# Side-chain changes in a minibinder for an archaeal 4Fe-4S Mo/W bis-MGD-type protein

The starting design is an 86-residue minibinder that sits against a strand and a neighbouring helix of its target, an archaeal 4Fe-4S Mo/W bis-MGD-type domain-containing protein. All structures and outcomes here are computed predictions, untested by experiment.

Target sequence, possibly one domain of the protein: MKREKREITCIICPIGCRARVTMENGEITEIDNIECQRGEEHTRKEIEAPMRDFFTTVRVRGAGIPVLPARATQPIPKGRLMECALELAKIVLDTPIKAGDAIIKNILDLGVDIIATRSLDHIGGELKANNQK

Starting binder sequence: SWRLWELEIDDDTSLVFMANQPAMVPAPGAEPGRVKENVAEYRSPDEATAIIRDPDDRERRFVARLDGDTLTVTDPDGEVHTLEPQ

A model of the two together, with the target as the first chain:
Amino acid sequence: MKREKREITCIICPIGCRARVTMENGEITEIDNIECQRGEEHTRKEIEAPMRDFFTTVRVRGAGIPVLPARATQPIPKGRLMECALELAKIVLDTPIKAGDAIIKNILDLGVDIIATRSLDHIGGELKANNQK
Amino acid sequence: SWRLWELEIDDDTSLVFMANQPAMVPAPGAEPGRVKENVAEYRSPDEATAIIRDPDDRERRFVARLDGDTLTVTDPDGEVHTLEPQ
Repeated sequence: MKREKREITCIICPIGCRARVTMENGEITEIDNIECQRGEEHTRKEIEAPMRDFFTTVRVRGAGIPVLPARATQPIPKGRLMECALELAKIVLDTPIKAGDAIIKNILDLGVDIIATRSLDHIGGELKANNQK
Repeated sequence: SWRLWELEIDDDTSLVFMANQPAMVPAPGAEPGRVKENVAEYRSPDEATAIIRDPDDRERRFVARLDGDTLTVTDPDGEVHTLEPQ
């Protein structure tokens, strides 16, 4: 039987509760020191299925700059970040690229697309402002 | 096949460097939206800067320089981190 205790700071609101979590054999058995339902949900999700925004760069062929910024359209599982980064490392883009263009659809079957966050013209001009979404 | 270096910068955020391709940055903590943008500046085959922008448009710059299999990263406070490949 593995019994572990973890402490997680809730960032949902300014109170910043410091949840104390007791786990046995990888399962949550107790969550203490949390003031609200949203804080409890946040704490449980962080332990059971941590999700992260994913921002990266992708190589560009023949441009004046060697890489273009990209992002995942939705958060992805923390345990899959390296796999996603390695998949994108295999890609070299051709100009022109527009902000919002899909670089990979449904990366690793996660239901998430990787999109360009900036535009780049064919001759490798400067990065253009993102679409401000 | 790919050489990877990882630098933890916050409790739940890491920068990952791959050869000369700078920087993947997960959002800090559990809440999405802690990072607005990750941009790379690429100065040479051996030097790149990861630029992480917060929602407040504050930038954190991490300068990475590759020497053989060793990656040296200078963080925004000027601290130097020497990393070995994973």

The binder's Trp2, Leu4, Val16 and Met18 cover a target helix bearing Met82, Ala85, Leu86 and Ala89. Its Val35 and Asn38 rest on Phe55 in the target strand, and its Glu37 forms a salt bridge with target Arg118. Each variant changes the working design, the best binder up to that point.

1. G29K+R34Q replaces binder Gly29, whose backbone hydrogen-bonds to target Arg52, and Arg34, which has no consistent partner. The variant's predicted grip on the target is looser than before. No reliable bound arrangement emerges. A lysine may not fit where glycine sat, although the two changes cannot be judged separately.

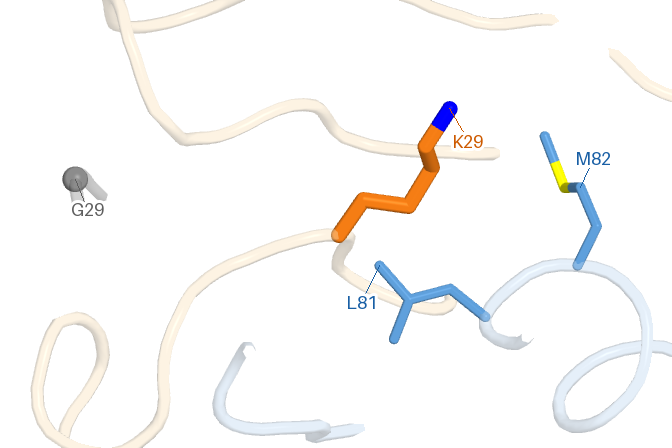
G29K is overlaid on the working design's pose near target Leu81 and Met82, with the old side chain gray, the new one orange and target residues blue. Throughout, dashed lines are the polar contacts of just the one model drawn; the description keeps to bonds found in a majority of the models.

2. Here E6A+K36F is examined. Binder Glu6 grazes target Met82, and binder Lys36 grazes target Phe55. Predicted binding is diminished, and the binder's placement becomes uncertain. Such faint original contacts do not explain the loss.

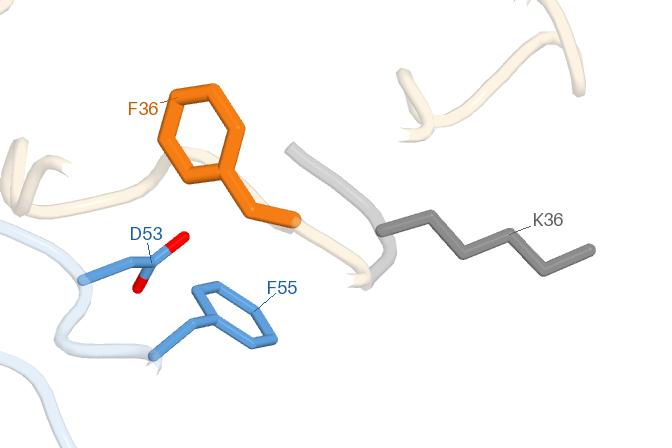
K36F is overlaid on the working design's pose beside target Asp53 and Phe55.

3. N38L changes an asparagine in the binder's fourth strand that lies against target Phe55. For this variant, predicted affinity rises sharply relative to the working design. Leu38 packs against both Phe55 and Thr56 of the target. Nearby, binder Glu37 gains a hydrogen bond to target Thr117 and packing against Arg118. Binder Met18 also reaches target Leu86, while binder Tyr42 leaves target Pro66. Leucine is close to asparagine in size, so the likely benefit is a nonpolar surface against the aromatic ring, with no amide to strip of water. N38L is carried forward.

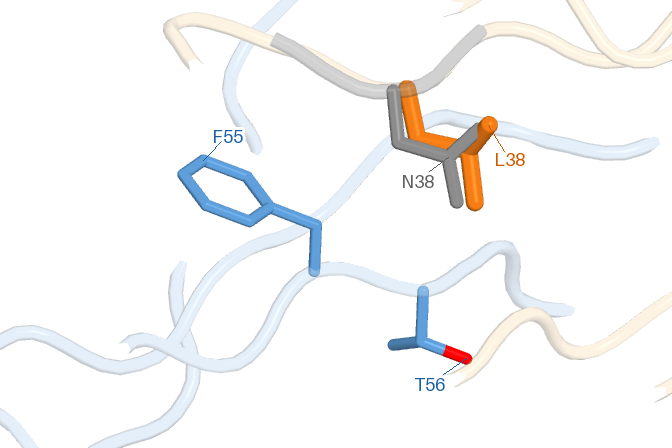
N38L is shown with target Phe55 and Thr56.

4. Q21G removes a binder loop side chain that brushes target Arg59. What it does to predicted binding is weaken it. Gly21 has no lasting contact with the target. The lost touch may matter, or glycine may make the loop more flexible and costlier to order.

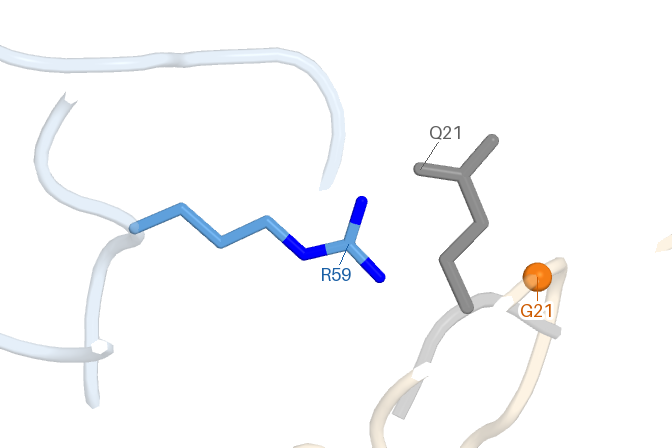
Q21G is shown with target Arg59.

5. G29H+E37Y alters binder Gly29, which lightly touches target Arg52 and Asp53, and binder Glu37. The glutamate lies against target Pro69, Thr117 and Arg118, hydrogen-bonding to the threonine and pairing with the arginine's charge. The variant shows far poorer predicted binding and cannot be placed with confidence. Tyrosine cannot form the salt bridge, and histidine may crowd the target strand; either could be responsible.

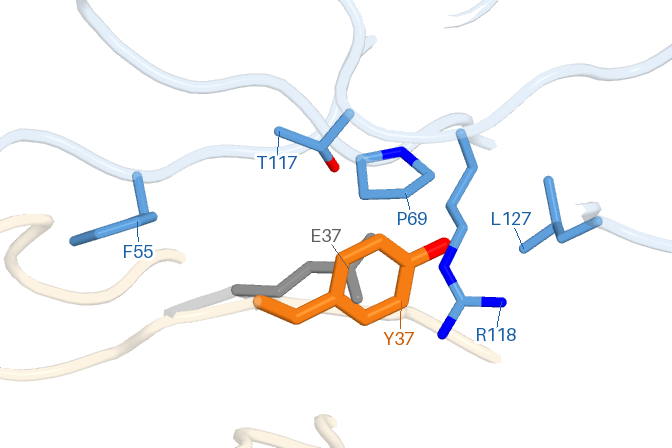
E37Y is overlaid on the working design's pose among target Phe55, Pro69, Thr117, Arg118 and Leu127.

6. K36L+E37I replaces binder Lys36, at the fringe of target Phe55 and Arg71, along with the same Glu37. With these changes in place, the binder is predicted to underperform the working design by a wide margin. Its bound position is unresolved. Isoleucine offers neither a charge for target Arg118 nor a side-chain hydrogen bond for Thr117. Two large losses now point to Glu37, though each involves a second change.

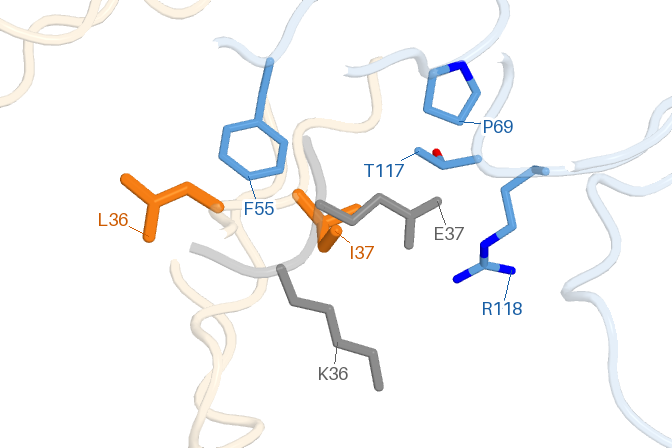
K36L+E37I is overlaid on the working design's pose near target Phe55, Pro69, Thr117 and Arg118.

7. W2P+E31R changes two binder loop residues: Trp2, which covers target Leu86 and Ala89, and Glu31, which meets target Ile11. The variant's modelled grip is looser than before. Pro2 keeps only Leu86, and binder Tyr42 loses contact with target Ile65. Arg31 hydrogen-bonds to target His42 and the backbone of Thr9, but these bonds may not repay the reduced nonpolar packing.

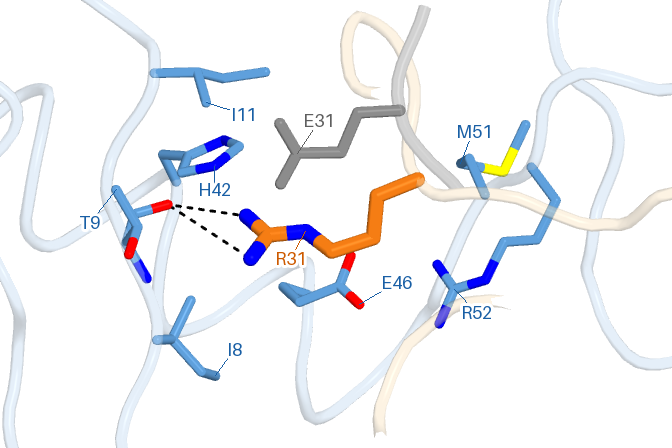
E31R is shown with target Ile8, Thr9, Ile11, His42, Glu46, Met51 and Arg52.

8. Here V16I+V35G is examined. Binder Val16 rests on target Met82, and binder Val35 on target Phe55. Computed binding is greatly diminished, leaving no dependable model of the complex. Glycine plausibly uncovers part of Phe55 and loosens the binder loop, although the larger branched side chain at position 16 may contribute.

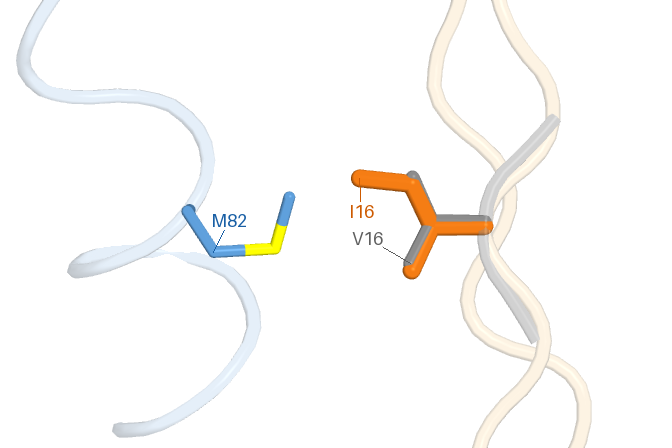
V16I is overlaid on the working design's pose beside target Met82.

9. A23Q+S44L enlarges two binder strand residues, Ala23 and Ser44, which just reach target Arg59 and Ile65, respectively. The variant shows much poorer predicted binding, and its docking is uncertain. Crowding at the edge of the interface is possible, but the slight original contacts do not establish a cause.

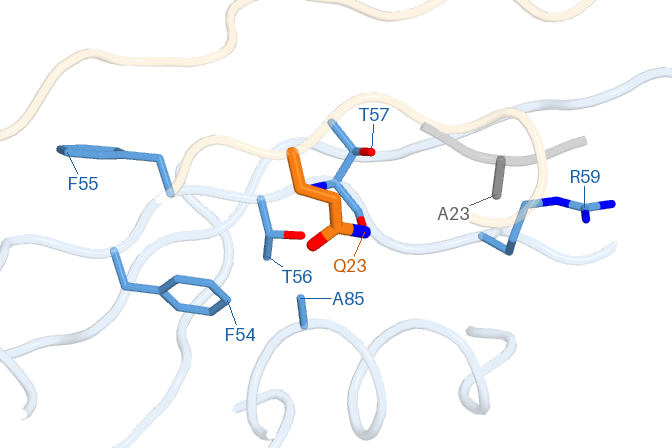
A23Q is overlaid on the working design's pose with target Phe54, Phe55, Thr56, Thr57, Arg59 and Ala85.

10. V16F+P28L changes Val16, which meets target Met82 from the binder's second strand, and Pro28, which meets target Phe55 from the third. Predicted affinity rises greatly relative to the working design. Phe16 spans target Leu81 and Met82, while Leu28 keeps the packing on Phe55 and adds a backbone-to-backbone hydrogen bond with it. Elsewhere, binder Trp2 trades target Leu86 for Arg59 and Lys90, binder Met18 also leaves Leu86, and binder Asp12 gains a backbone hydrogen bond to target Arg52. Leucine has the amide hydrogen that proline lacks, which probably improves pairing between the two proteins' strands, and phenylalanine may cover the helix more fully. Neither change is tested alone, and both are carried forward.

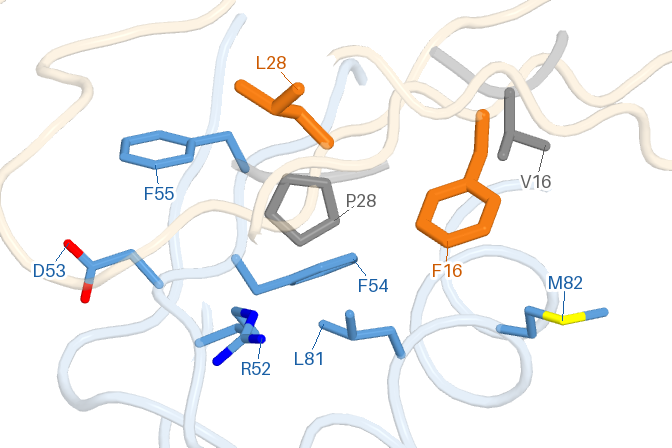
V16F+P28L is shown with target Arg52, Asp53, Phe54, Phe55, Leu81 and Met82.

11. Y42H replaces a tyrosine in the binder's fourth strand that lies on target Ile65 and Val67. The change leaves predicted binding about as it is. His42 touches the same pair, so a smaller ring appears sufficient. The working design keeps Tyr42.

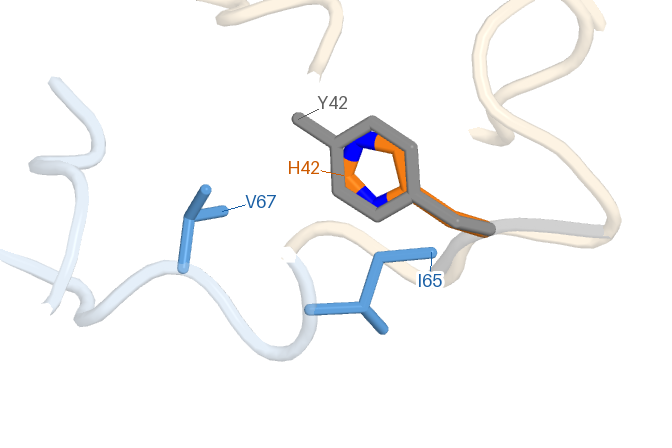
Y42H is shown with target Ile65 and Val67.

12. F16Y adds a hydroxyl to the binder ring covering target Leu81 and Met82. With it in place, the binder is predicted to roughly match the working design. Tyr16 retains both contacts, suggesting that the ring does the packing and the hydroxyl is simply tolerated. Phe16 stays.

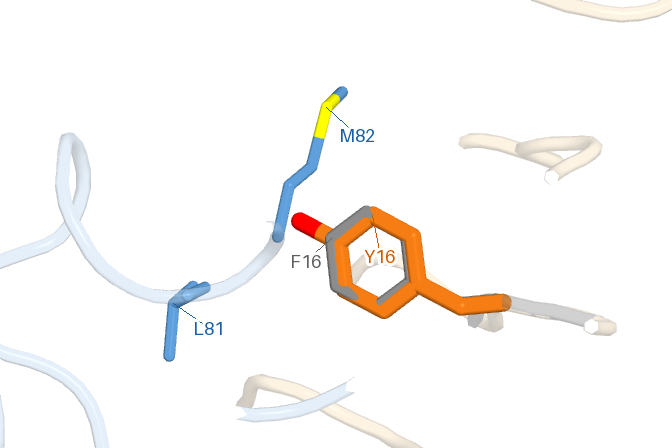
F16Y is shown with target Leu81 and Met82.

13. W2I+P26F alters binder Trp2, now against target Arg59, Ala89 and Lys90, and binder Pro26, which packs against target Thr57 and bonds to it through the backbone. The variant's expected grip is scarcely tighter or looser than before. Ile2 covers target Leu86 and Ala89, while Phe26 preserves the backbone pairing with Thr57 and adds a backbone hydrogen bond to target Thr56. Keeping both helix coverage and strand pairing may explain the tie. Neither change is kept.

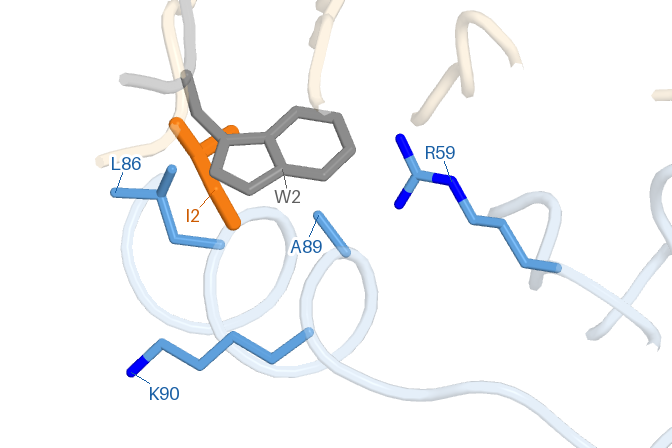
W2I is shown with target Arg59, Leu86, Ala89 and Lys90.

14. Here A27E+L28V is examined. In the binder's third strand, Ala27 sits against target Phe54 and Thr56, and Leu28 pairs with target Phe55. Predicted binding is diminished. Val28 retains both the packing and the backbone bond, while Glu27 adds contact with target Ala85 and a hydrogen bond to Thr56. Packing along the helix shifts, with binder Leu4 losing target Leu86. Placing a carboxylate in this largely nonpolar space probably costs more than a hydrogen bond returns, though the valine may share responsibility.

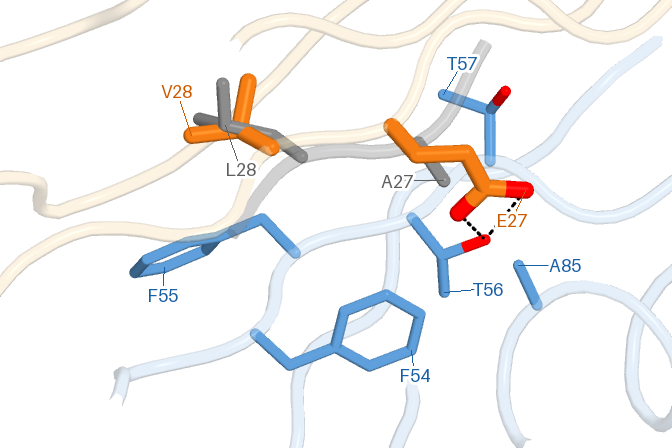
A27E+L28V is shown with target Phe54, Phe55, Thr56, Thr57 and Ala85.

15. M18V+Y42H shortens binder Met18, which covers target Ala85 and Ala89, and again replaces the tyrosine on target Ile65 and Val67. Computed affinity stays about level, and the working design is retained. Both new side chains keep their predecessors' partners, so the two alanines seem not to require methionine's length.

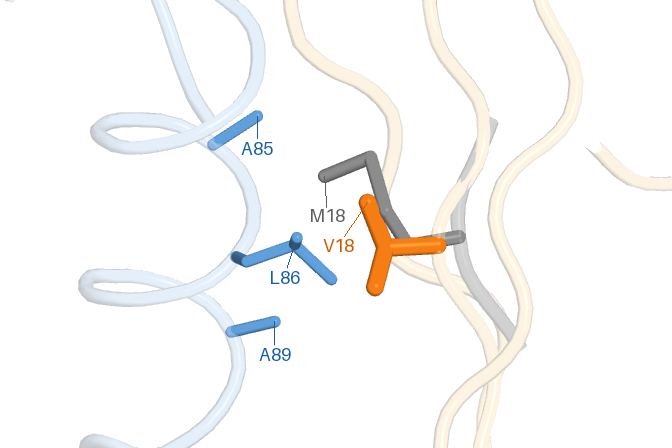
M18V is shown with target Ala85, Leu86 and Ala89.

16. D12A removes the charge from a binder loop residue whose backbone hydrogen-bonds to target Arg52. It leaves modelled binding essentially as it is and is not adopted. Ala12 makes the same bond, consistent with an interaction that needs no carboxylate.

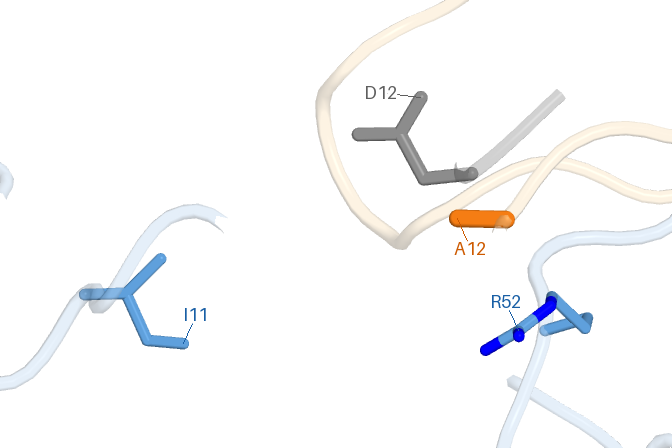
D12A is shown with target Ile11 and Arg52.

17. A30S+Y42Q changes binder Ala30, paired through its backbone with target Asp53, and binder Tyr42, on target Ile65 and Val67. The variant shows practically unchanged predicted binding and is set aside. Ser30 preserves the pairing, but Gln42 has no persistent target contact. The ring at position 42 thus seems dispensable, unless other gains, such as binder Val25 and Ala40 meeting target Thr57, compensate.

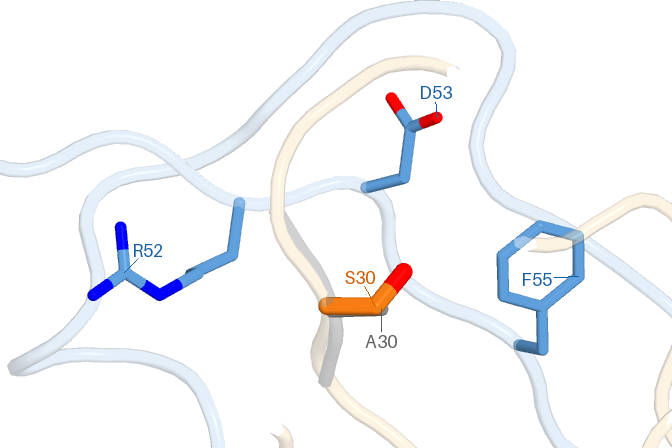
A30S is shown with target Arg52, Asp53 and Phe55.

18. V25I adds one carbon to a binder strand residue touching target Arg59 and Ala89. With it in place, the binder is expected to perform about as well as the working design. Ile25 has the same partners, so the extra bulk apparently fits without adding much. Val25 stays.

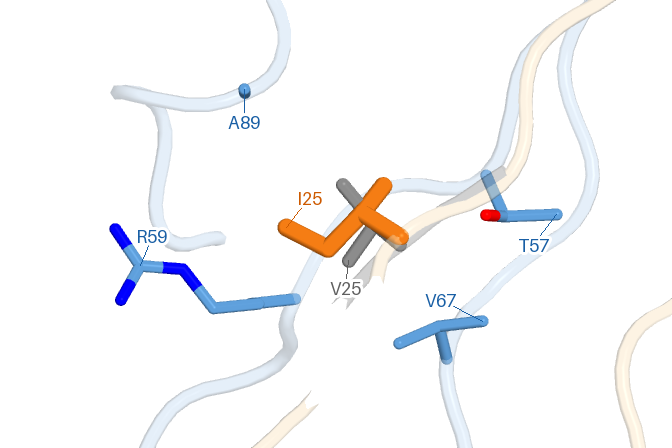
V25I is shown with target Thr57, Arg59, Val67 and Ala89.

19. D11P+D12N replaces two binder loop aspartates: Asp11, which skims target Arg52 and Lys78, and Asp12, whose backbone bonds to that arginine. The variant's predicted grip is about as tight as before. Pro11 remains at the margin and Asn12 keeps the backbone bond, suggesting that these charges contribute little. Neither change is adopted.

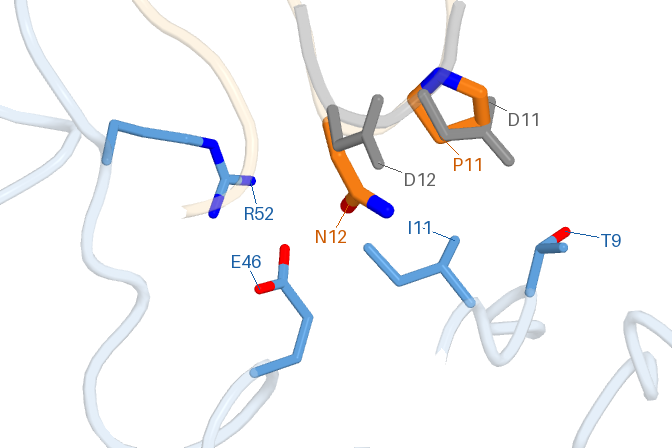
D11P+D12N is shown with target Thr9, Ile11, Glu46 and Arg52.

The best design overall is variant 10, which carries V16F+P28L+N38L. It is predicted to bind far better than the starting design, through a confidently modelled interface.

Final binder sequence: SWRLWELEIDDDTSLFFMANQPAMVPALGAEPGRVKELVAEYRSPDEATAIIRDPDDRERRFVARLDGDTLTVTDPDGEVHTLEPQ

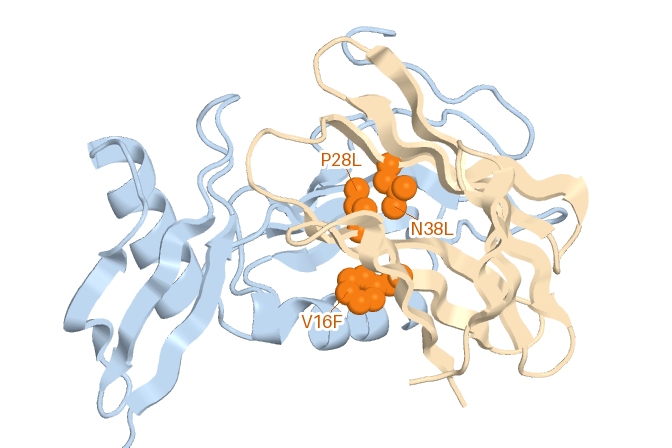
The final complex is shown with the target pale blue, the binder pale orange and the side chains that differ from the start as orange spheres.

Against this target, the predictions favor a binder strand that pairs with the target's backbone from Asp53 to Thr57. Binder positions 26, 28 and 30 supply those hydrogen bonds, and position 28 appears best served by a nonpolar residue with a free backbone amide, such as leucine. The clearest single preference is for leucine over asparagine at binder position 38, where it joins Leu28 and Val35 around target Phe55. On the target helix, the favored designs put an aromatic ring at binder position 16 against Leu81 and Met82, with nonpolar side chains at binder positions 2, 4 and 18. They also keep binder Glu37 as a polar anchor to target Thr117 and Arg118.

The predictions tolerate the substitutions tried at binder positions 11, 12, 18, 25, 26, 30 and 42, but disfavor glycine at 21. On the less certain evidence of paired changes, they also argue against bulky residues at binder positions 23 and 29, a charge at 27, proline at 2, and the loss of Val35 or Glu37.